# Editing a minibinder against an actinomycete methyltransferase domain

The target is a methyltransferase type 11 domain-containing protein from Actinomycetes, and the binder is an 80-residue helical miniprotein.

Target sequence: MVRDRLVPWVLADVDLGDSTLEIGPGYGANMGALLDKTPRLTAVEIDGPMARQLQAAYGHRARVIHGDGTDTGLPADEFSSVVCFTMLHHVPTARLQDKLFVEAFRVLAPGGVFAGSDSVDSRWFRIAHFRDTCNPVSPTTLPERLRQAGFHNVHVDVKGSNQRWRAVKP

Starting binder sequence: LHNYPIFNGKEVVYMLFRIFSKVYKETGSFDLAMSEIKEMLASQGMNPDELDELKADFEEILTYTDEELEEAIQDLLRSL

Predicted structure:
Amino acid sequence: MVRDRLVPWVLADVDLGDSTLEIGPGYGANMGALLDKTPRLTAVEIDGPMARQLQAAYGHRARVIHGDGTDTGLPADEFSSVVCFTMLHHVPTARLQDKLFVEAFRVLAPGGVFAGSDSVDSRWFRIAHFRDTCNPVSPTTLPERLRQAGFHNVHVDVKGSNQRWRAVKP
Amino acid sequence: LHNYPIFNGKEVVYMLFRIFSKVYKETGSFDLAMSEIKEMLASQGMNPDELDELKADFEEILTYTDEELEEAIQDLLRSL
Repeated sequence: MVRDRLVPWVLADVDLGDSTLEIGPGYGANMGALLDKTPRLTAVEIDGPMARQLQAAYGHRARVIHGDGTDTGLPADEFSSVVCFTMLHHVPTARLQDKLFVEAFRVLAPGGVFAGSDSVDSRWFRIAHFRDTCNPVSPTTLPERLRQAGFHNVHVDVKGSNQRWRAVKP
Repeated sequence: LHNYPIFNGKEVVYMLFRIFSKVYKETGSFDLAMSEIKEMLASQGMNPDELDELKADFEEILTYTDEELEEAIQDLLRSL
């Protein structure tokens, strides 16, 4: 368990551009790093208490929305990038995960990038979620799921117990 | 000890490393530390043999400082 910096790995080949949406930031573990890489950050968080904590911590530097990442209500073609980190497995069903992909596609401007990371199903993942309902994302099926949402130039890489992806809205 | 409280799953991950580290520092014995975390895992309703495939992760931390261990655990939890 040598520490590798997850955020540098995920964003190594990703240009966030001028306006970034983070879906499901939780308590904002990655928001500091994102604020160093994009001039405009919006966050959508479904959990009310987490959204309030994010607003308190980051509201002076980012727009925080208490909302559903599968149906944000944000304008189409608005963002240069959409990111999500370590949250897809908490989305209750594969259908809702795909709805999140479609929503990410919708809010991205043409040429925009969708990038993120999530756990691969592993022994540590199973221990951590022993008492939870969780829906791990398969890295072998993720590329086709992203293409079905409309994305092109889809890349998925696995490193240890993690995967990263990037994909482009044509 | 054999009377652990019920933890949620991420707390189980955290406590596996902290209990292992504590027992190893006190005894110098990898086997005793592994035995203790197997008992903890069993107390949570999980099969302790699950840890056999994770021995390398516990071998890795034998020389970590407390600060290095905490950082490594939090990095792992962020990926889960």

The site spans the target's N-terminus and its segment from Arg123 to Arg131. In the starting complex, the binder's first, third and fourth helices gather around target Trp124, while the binder's C-terminus reaches target Thr86, His89 and His129. Nothing here is measured: all structures and all effects on binding are computed. Each round edits the running best, and edited positions always belong to the binder.

## 1. Phe17Tyr/Leu76Phe

Phe17Tyr/Leu76Phe is expected to leave binding about as it is. Both positions, in the first and fourth helices respectively, originally touch target Met1 and Trp124, and the new rings keep only Trp124. Binder Lys10 gains a backbone hydrogen bond to target Ala128, while binder Val13 and Leu16 lose target Ile127. These changes may offset each other, and the starting design remains the running best.

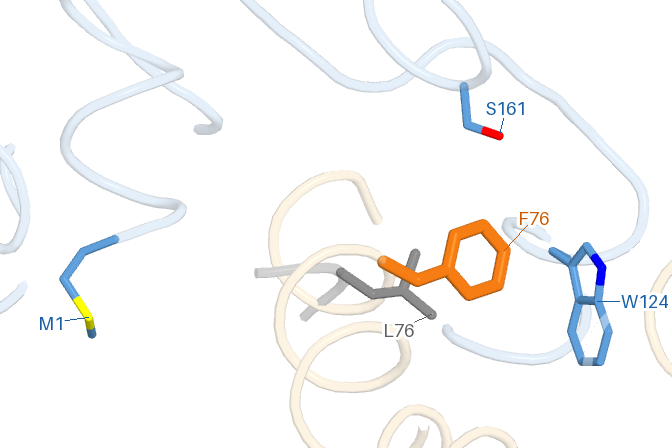
Leu76Phe beside target Met1, Trp124 and Ser161, with the old side chain in gray, the new one in orange and target residues in blue. Throughout, dashed lines are the polar contacts of just the one model drawn; the text follows the consensus of the predictions, so the two can differ.

## 2. Phe17Tyr

For Phe17Tyr alone, predicted affinity is similar to that of the running best. The ring again keeps target Trp124 and loses Met1. The added hydroxyl finds no hydrogen-bond partner on the target and seems merely tolerated in this setting. The edit is not kept.

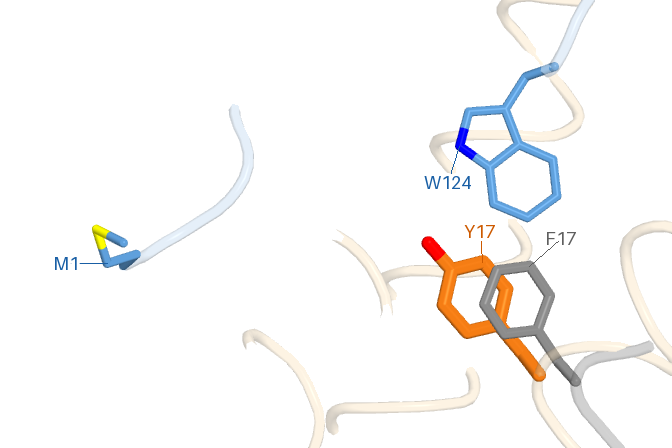
Phe17Tyr with target Met1 and Trp124.

## 3. Val12Phe/Phe58Arg

According to the structural model, Val12Phe/Phe58Arg greatly decreases binding. Val12, in the first helix, originally meets target Ile127, and Phe58, in the third, lies against target Trp124. The variant cannot be placed reliably on the target. A bulky ring at 12 could crowd the interface, and a charge at 58 could disrupt a nonpolar cluster, but the two effects cannot be separated. Both edits are discarded.

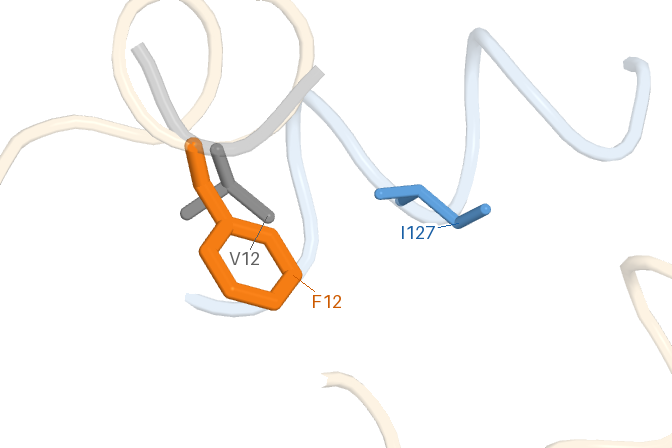
Val12Phe with target Ile127.

## 4. Phe17Tyr/Arg78Asn

Phe17Tyr/Arg78Asn is expected to improve binding. Tyr17 behaves as before, and Asn78, near the end of the fourth helix, preserves the arginine's backbone hydrogen bond to target Thr86. Binder Val13 loses target Ile127, and binder Glu60 loses its hydrogen bond to the backbone of target Met1.

Since Tyr17 alone changes little, the gain points to Asn78, by itself or together with the tyrosine. The contacts do not explain it, although removing a positive charge may suit a site rich in arginine. Both edits enter the running best.

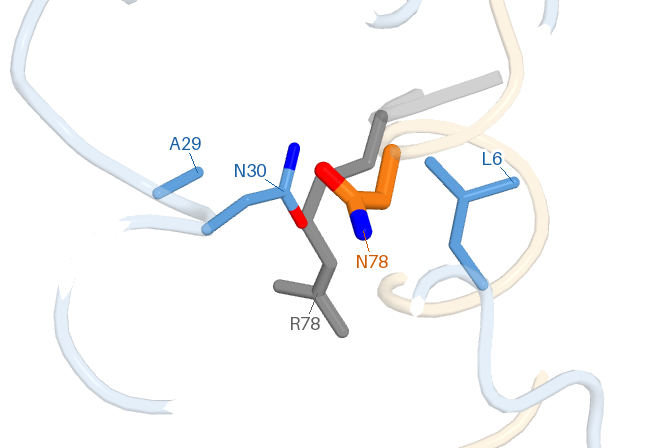
Arg78Asn with target Leu6, Ala29 and Asn30.

## 5. Asn8Ser

With Asn8Ser, predicted affinity stays close to that of the running best. Neither small polar residue makes a lasting target contact from this N-terminal loop position. Elsewhere, binder Gln44 gains a hydrogen bond to target Arg131, and binder Asp57 no longer rests against target Trp124. The edit is not retained.

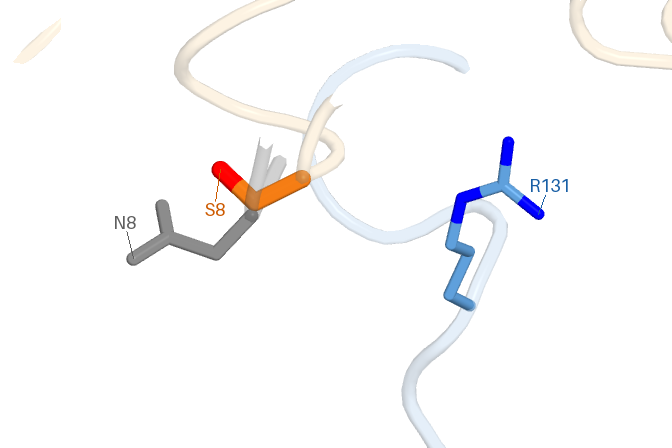
Asn8Ser with target Arg131.

## 6. Val13Tyr

In the structural model, Val13Tyr sharply decreases binding. Val13 projects from the first helix toward target Trp124 and Ala128, and with tyrosine there the model finds no convincing arrangement of the complex. A space that fits valine probably cannot hold a phenol ring, so valine stays.

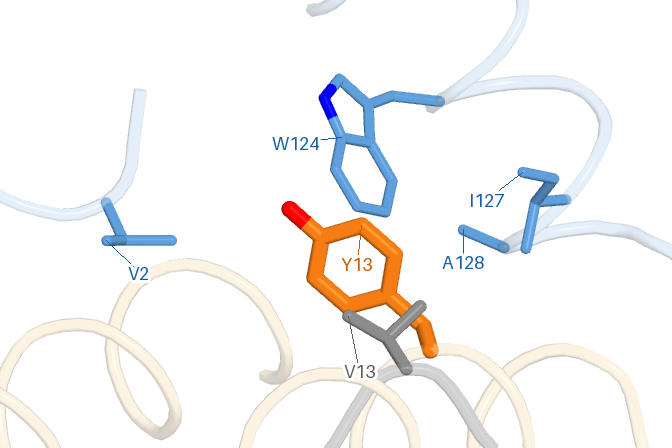
Val13Tyr among target Val2, Trp124, Ile127 and Ala128.

## 7. Leu76Phe

Leu76Phe is expected to strengthen binding. In the running best, Leu76 touches only target Trp124, whereas phenylalanine also reaches target Met1 and Val2. Binder Leu16 loses target Ile127, but the broader nonpolar contact, bridging the two parts of the site, plausibly outweighs that loss.

This variant differs from that of round 1 only by Asn78, which suggests that the ring's reach depends on its surroundings. Phe76 is carried forward.

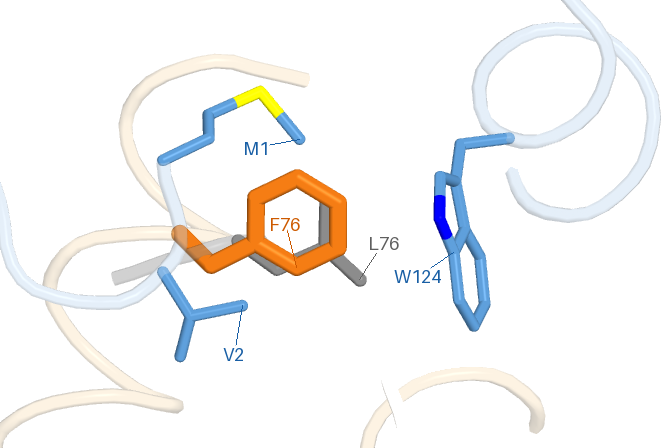
Leu76Phe with target Met1, Val2 and Trp124.

## 8. Met46Leu

For Met46Leu, predicted affinity is higher than that of the running best. From the loop between the second and third helices, methionine touches target Ile127 and Phe130, while leucine keeps only Phe130. Binder Glu50 now also lies against target Arg123. The shorter, less flexible side chain may let this edge of the interface settle more closely. Leu46 is kept.

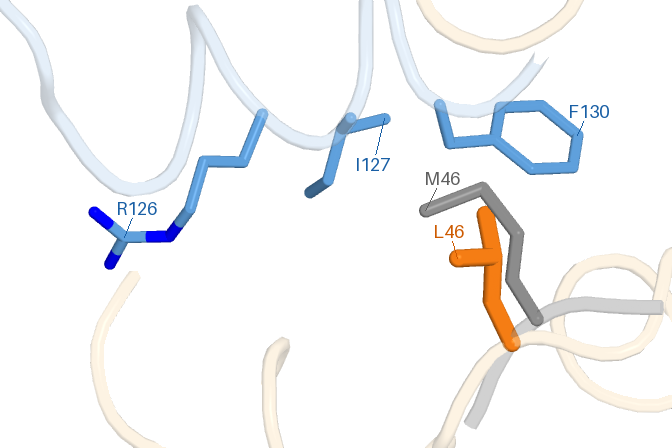
Met46Leu with target Arg126, Ile127 and Phe130.

## 9. Ile6Trp/Asn8Ser

According to the structural model, Ile6Trp/Asn8Ser increases binding. In the N-terminal loop, Ile6 only grazes target Arg131, whereas tryptophan lies against it. An indole is well suited to arginine, offering a broad face for cation–π interaction. Position 8 stays marginal, and Asn8Ser changes little in round 5, so Trp6 is the likelier contributor, though it is never tried alone. Both edits are carried forward.

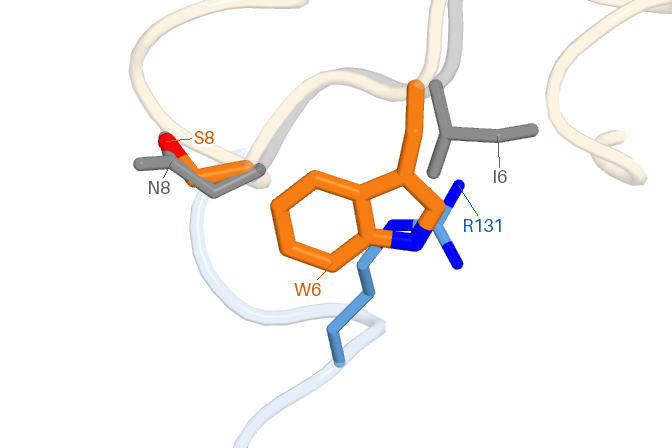
Ile6Trp/Asn8Ser with target Arg131.

## 10. Leu46Met/Ser79Met

Leu46Met/Ser79Met is expected to weaken binding greatly. Met46 regains target Ile127, while binder Glu50 loses its close packing with target Arg123. At the end of the fourth helix, Ser79 only brushes target Thr86, Ser119 and Asn162; methionine reaches target Leu6 and forms a backbone hydrogen bond to Asn162. Binder Gln44 also gains a backbone hydrogen bond to target Arg131.

Undoing round 8 probably accounts for part of the loss, and Met79 may be too bulky despite its new contacts. Neither edit is kept.

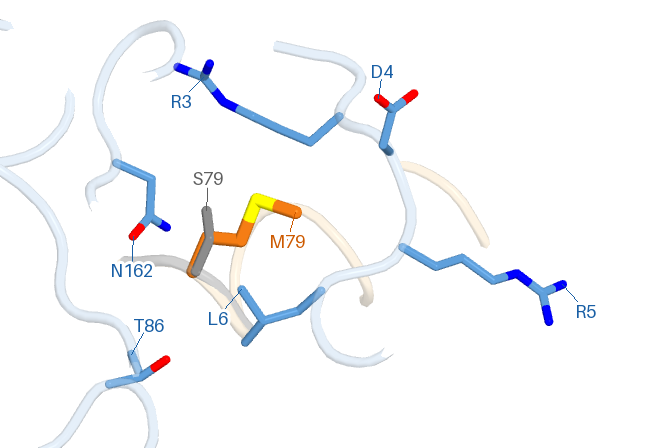
Ser79Met with target Arg3, Leu6, Thr86 and Asn162.

## 11. Phe7Tyr

With Phe7Tyr, predicted affinity falls below that of the running best. Either residue hydrogen-bonds to target Arg131 through its backbone, so the contacts do not account for the difference. The ring may instead support the binder's own loop, where a hydroxyl could be unwelcome. Phe7 stays.

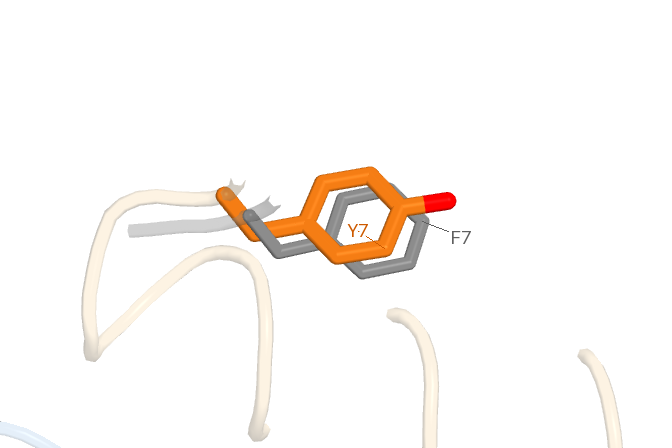
Phe7Tyr, with no target residue near enough to be drawn.

## 12. Tyr17Phe

The structural model indicates that Tyr17Phe decreases binding. Both rings lie against target Trp124, and no change in contacts explains the loss. The hydroxyl makes little difference in round 2, so its value appears to depend on edits acquired since, possibly Phe76, which meets the same tryptophan. Tyr17 is retained.

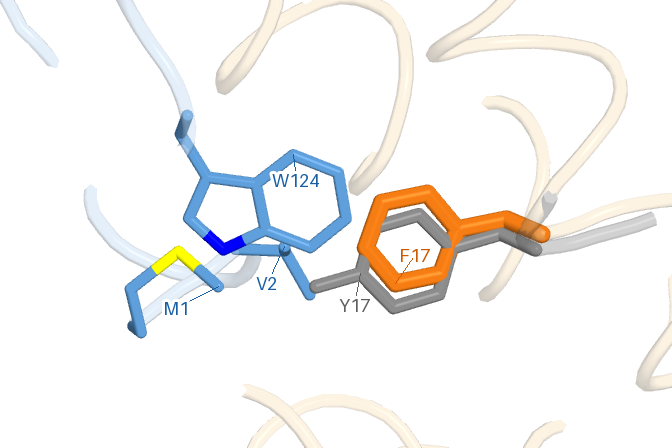
Tyr17Phe with target Met1, Val2 and Trp124.

## 13. Gly9Asn/Leu54Ala

Gly9Asn/Leu54Ala is expected to weaken binding severely. Gly9, in the first helix, skims target Ile127, Ala128 and Phe130, while Leu54, in the third, rests against target Arg123 and Trp124. The variant has no dependable modelled complex. Asparagine may obstruct a close approach, and alanine may leave a cavity beside Trp124; either could suffice. Both are rejected.

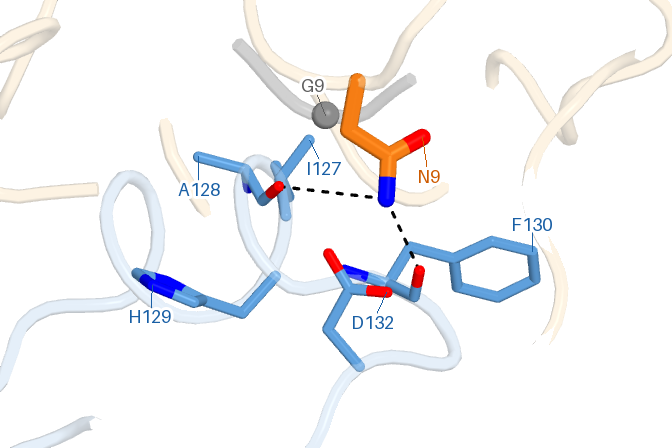
Gly9Asn with target Ile127, Ala128, His129 and Phe130.

## 14. Phe58His/Glu60Met

For Phe58His/Glu60Met, predicted affinity is far below that of the running best, and the binder's placement becomes uncertain. In the third helix, Phe58 contacts target Trp124, while Glu60 lies loosely beside target Met1, Val2 and Arg3. As in round 3, a more polar residue replaces Phe58, which hints that this position needs a nonpolar ring. However, neither round isolates it, and losing an acid near Arg3 could also matter. The running best is unchanged.

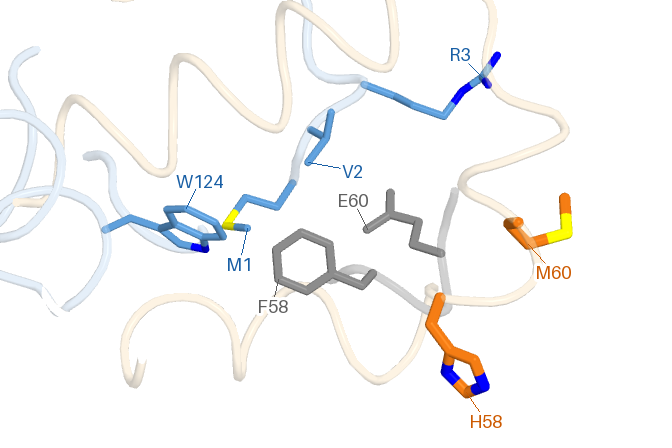
Phe58His/Glu60Met laid onto the earlier design's pose, with target Met1, Val2, Arg3 and Trp124.

## 15. Ser8Asp

According to the structural model, Ser8Asp greatly decreases binding. Ser8 has only a glancing contact with target Arg131, and an acid might seem a natural partner, yet the variant docks in no reliable way. The contacts give no explanation. Because asparagine and serine are both tolerated, the charge may be disturbing the loop. Ser8 is kept.

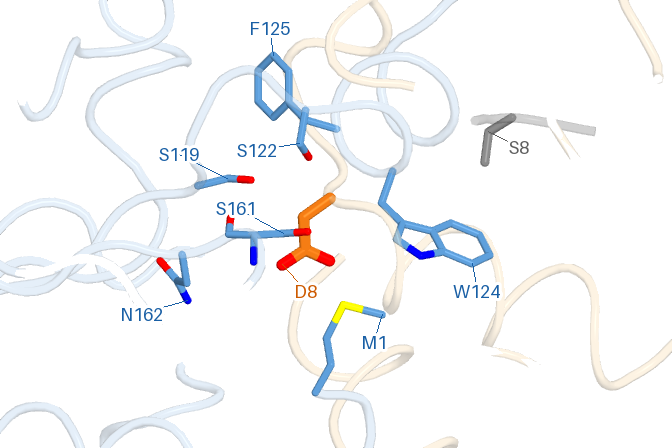
Ser8Asp laid onto the earlier design's pose, with target residues including Ser119, Trp124 and Phe125.

## 16. Ala72Pro

Ala72Pro is expected to weaken binding substantially. Ala72 sits within the fourth helix, at the fringe of target Val2 and Arg3, and the proline variant yields no trustworthy complex. Proline lacks the amide hydrogen needed for helical hydrogen bonding, so it probably distorts the helix that presents Phe76 and the C-terminus. Alanine stays.

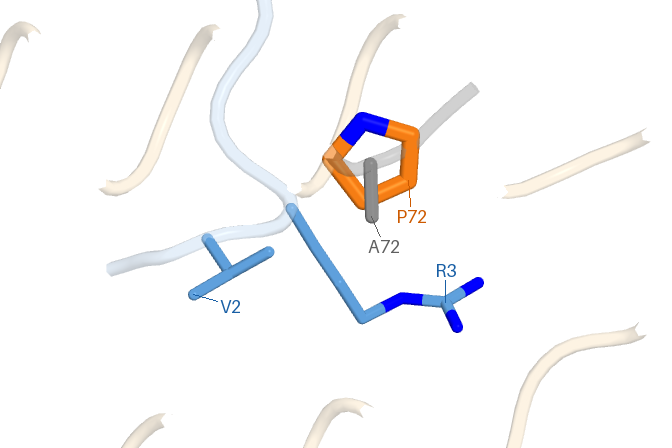
Ala72Pro laid onto the earlier design's pose, with target Val2 and Arg3.

## 17. Phe7Leu/Leu80Ala

With Phe7Leu/Leu80Ala, predicted affinity is much lower than that of the running best, and the model cannot settle on a binding mode. Before the edits, Phe7 bonds through its backbone to target Arg131. The terminal Leu80 does the same with target His89 and His129, while its side chain meets target Trp124 and Ala128. Alanine would give up much of that nonpolar surface, but leucine at 7 could also unsettle the loop. Neither edit is kept.

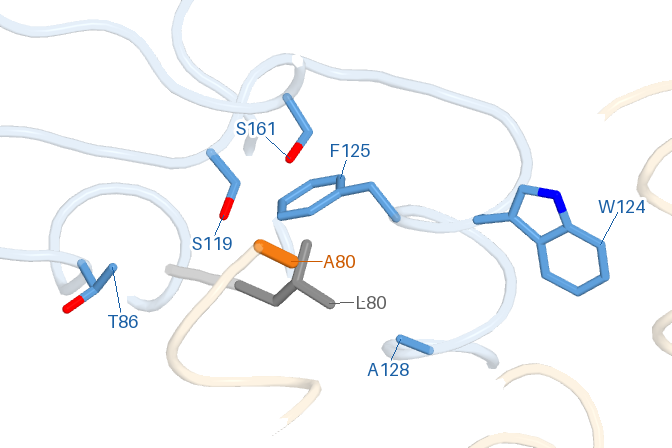
Leu80Ala with target Thr86, Trp124, Phe125 and Ala128.

## The final design and what the target asks of a binder

The best design is that of round 9, carrying Ile6Trp/Asn8Ser/Phe17Tyr/Met46Leu/Leu76Phe/Arg78Asn. It is predicted to bind far better than the starting design, and its interface is modelled with confidence.

Final binder sequence: LHNYPWFSGKEVVYMLYRIFSKVYKETGSFDLAMSEIKEMLASQGLNPDELDELKADFEEILTYTDEELEEAIQDFLNSL

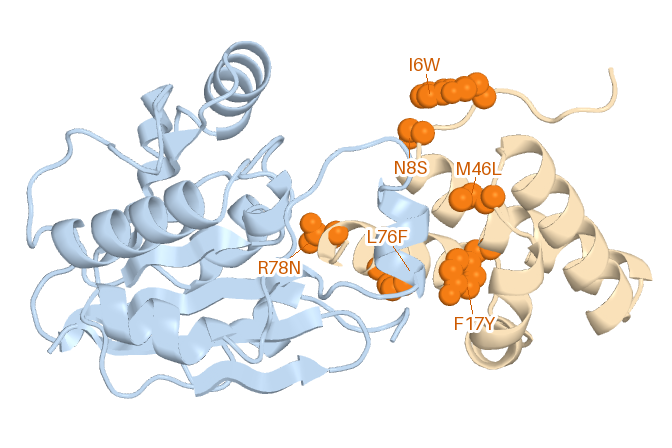
The whole final complex, with the target in pale blue, the binder in pale orange and side chains that differ from the start as orange spheres.

The predictions favor a closely fitted, largely nonpolar enclosure of target Trp124, built from binder Val13, Leu16, Tyr17, Leu54, Phe58, Phe76 and Leu80, with a hydrogen bond from Asp57. Position 13 is best left small, while in the final background 17 prefers tyrosine and 76 a ring that extends to target Met1 and Val2.

Around this center, the predictions favor leucine at 46 against target Phe130, probably tryptophan at 6 against target Arg131, phenylalanine at 7 and a neutral polar residue at 8. Binder Glu50 and Glu71 form salt bridges with target Arg123 and Arg5, respectively. Asn78 hydrogen-bonds to target Asn30 and Thr86, and the backbones of binder residues 7, 10 and 80 provide further anchors.

The clearest things to avoid are tyrosine at 7 or 13, aspartate at 8 and proline at 72. Paired edits also caution, less conclusively, against bulk at 9, 12 or 79, polarity at 58, and shortening Leu54 or Leu80.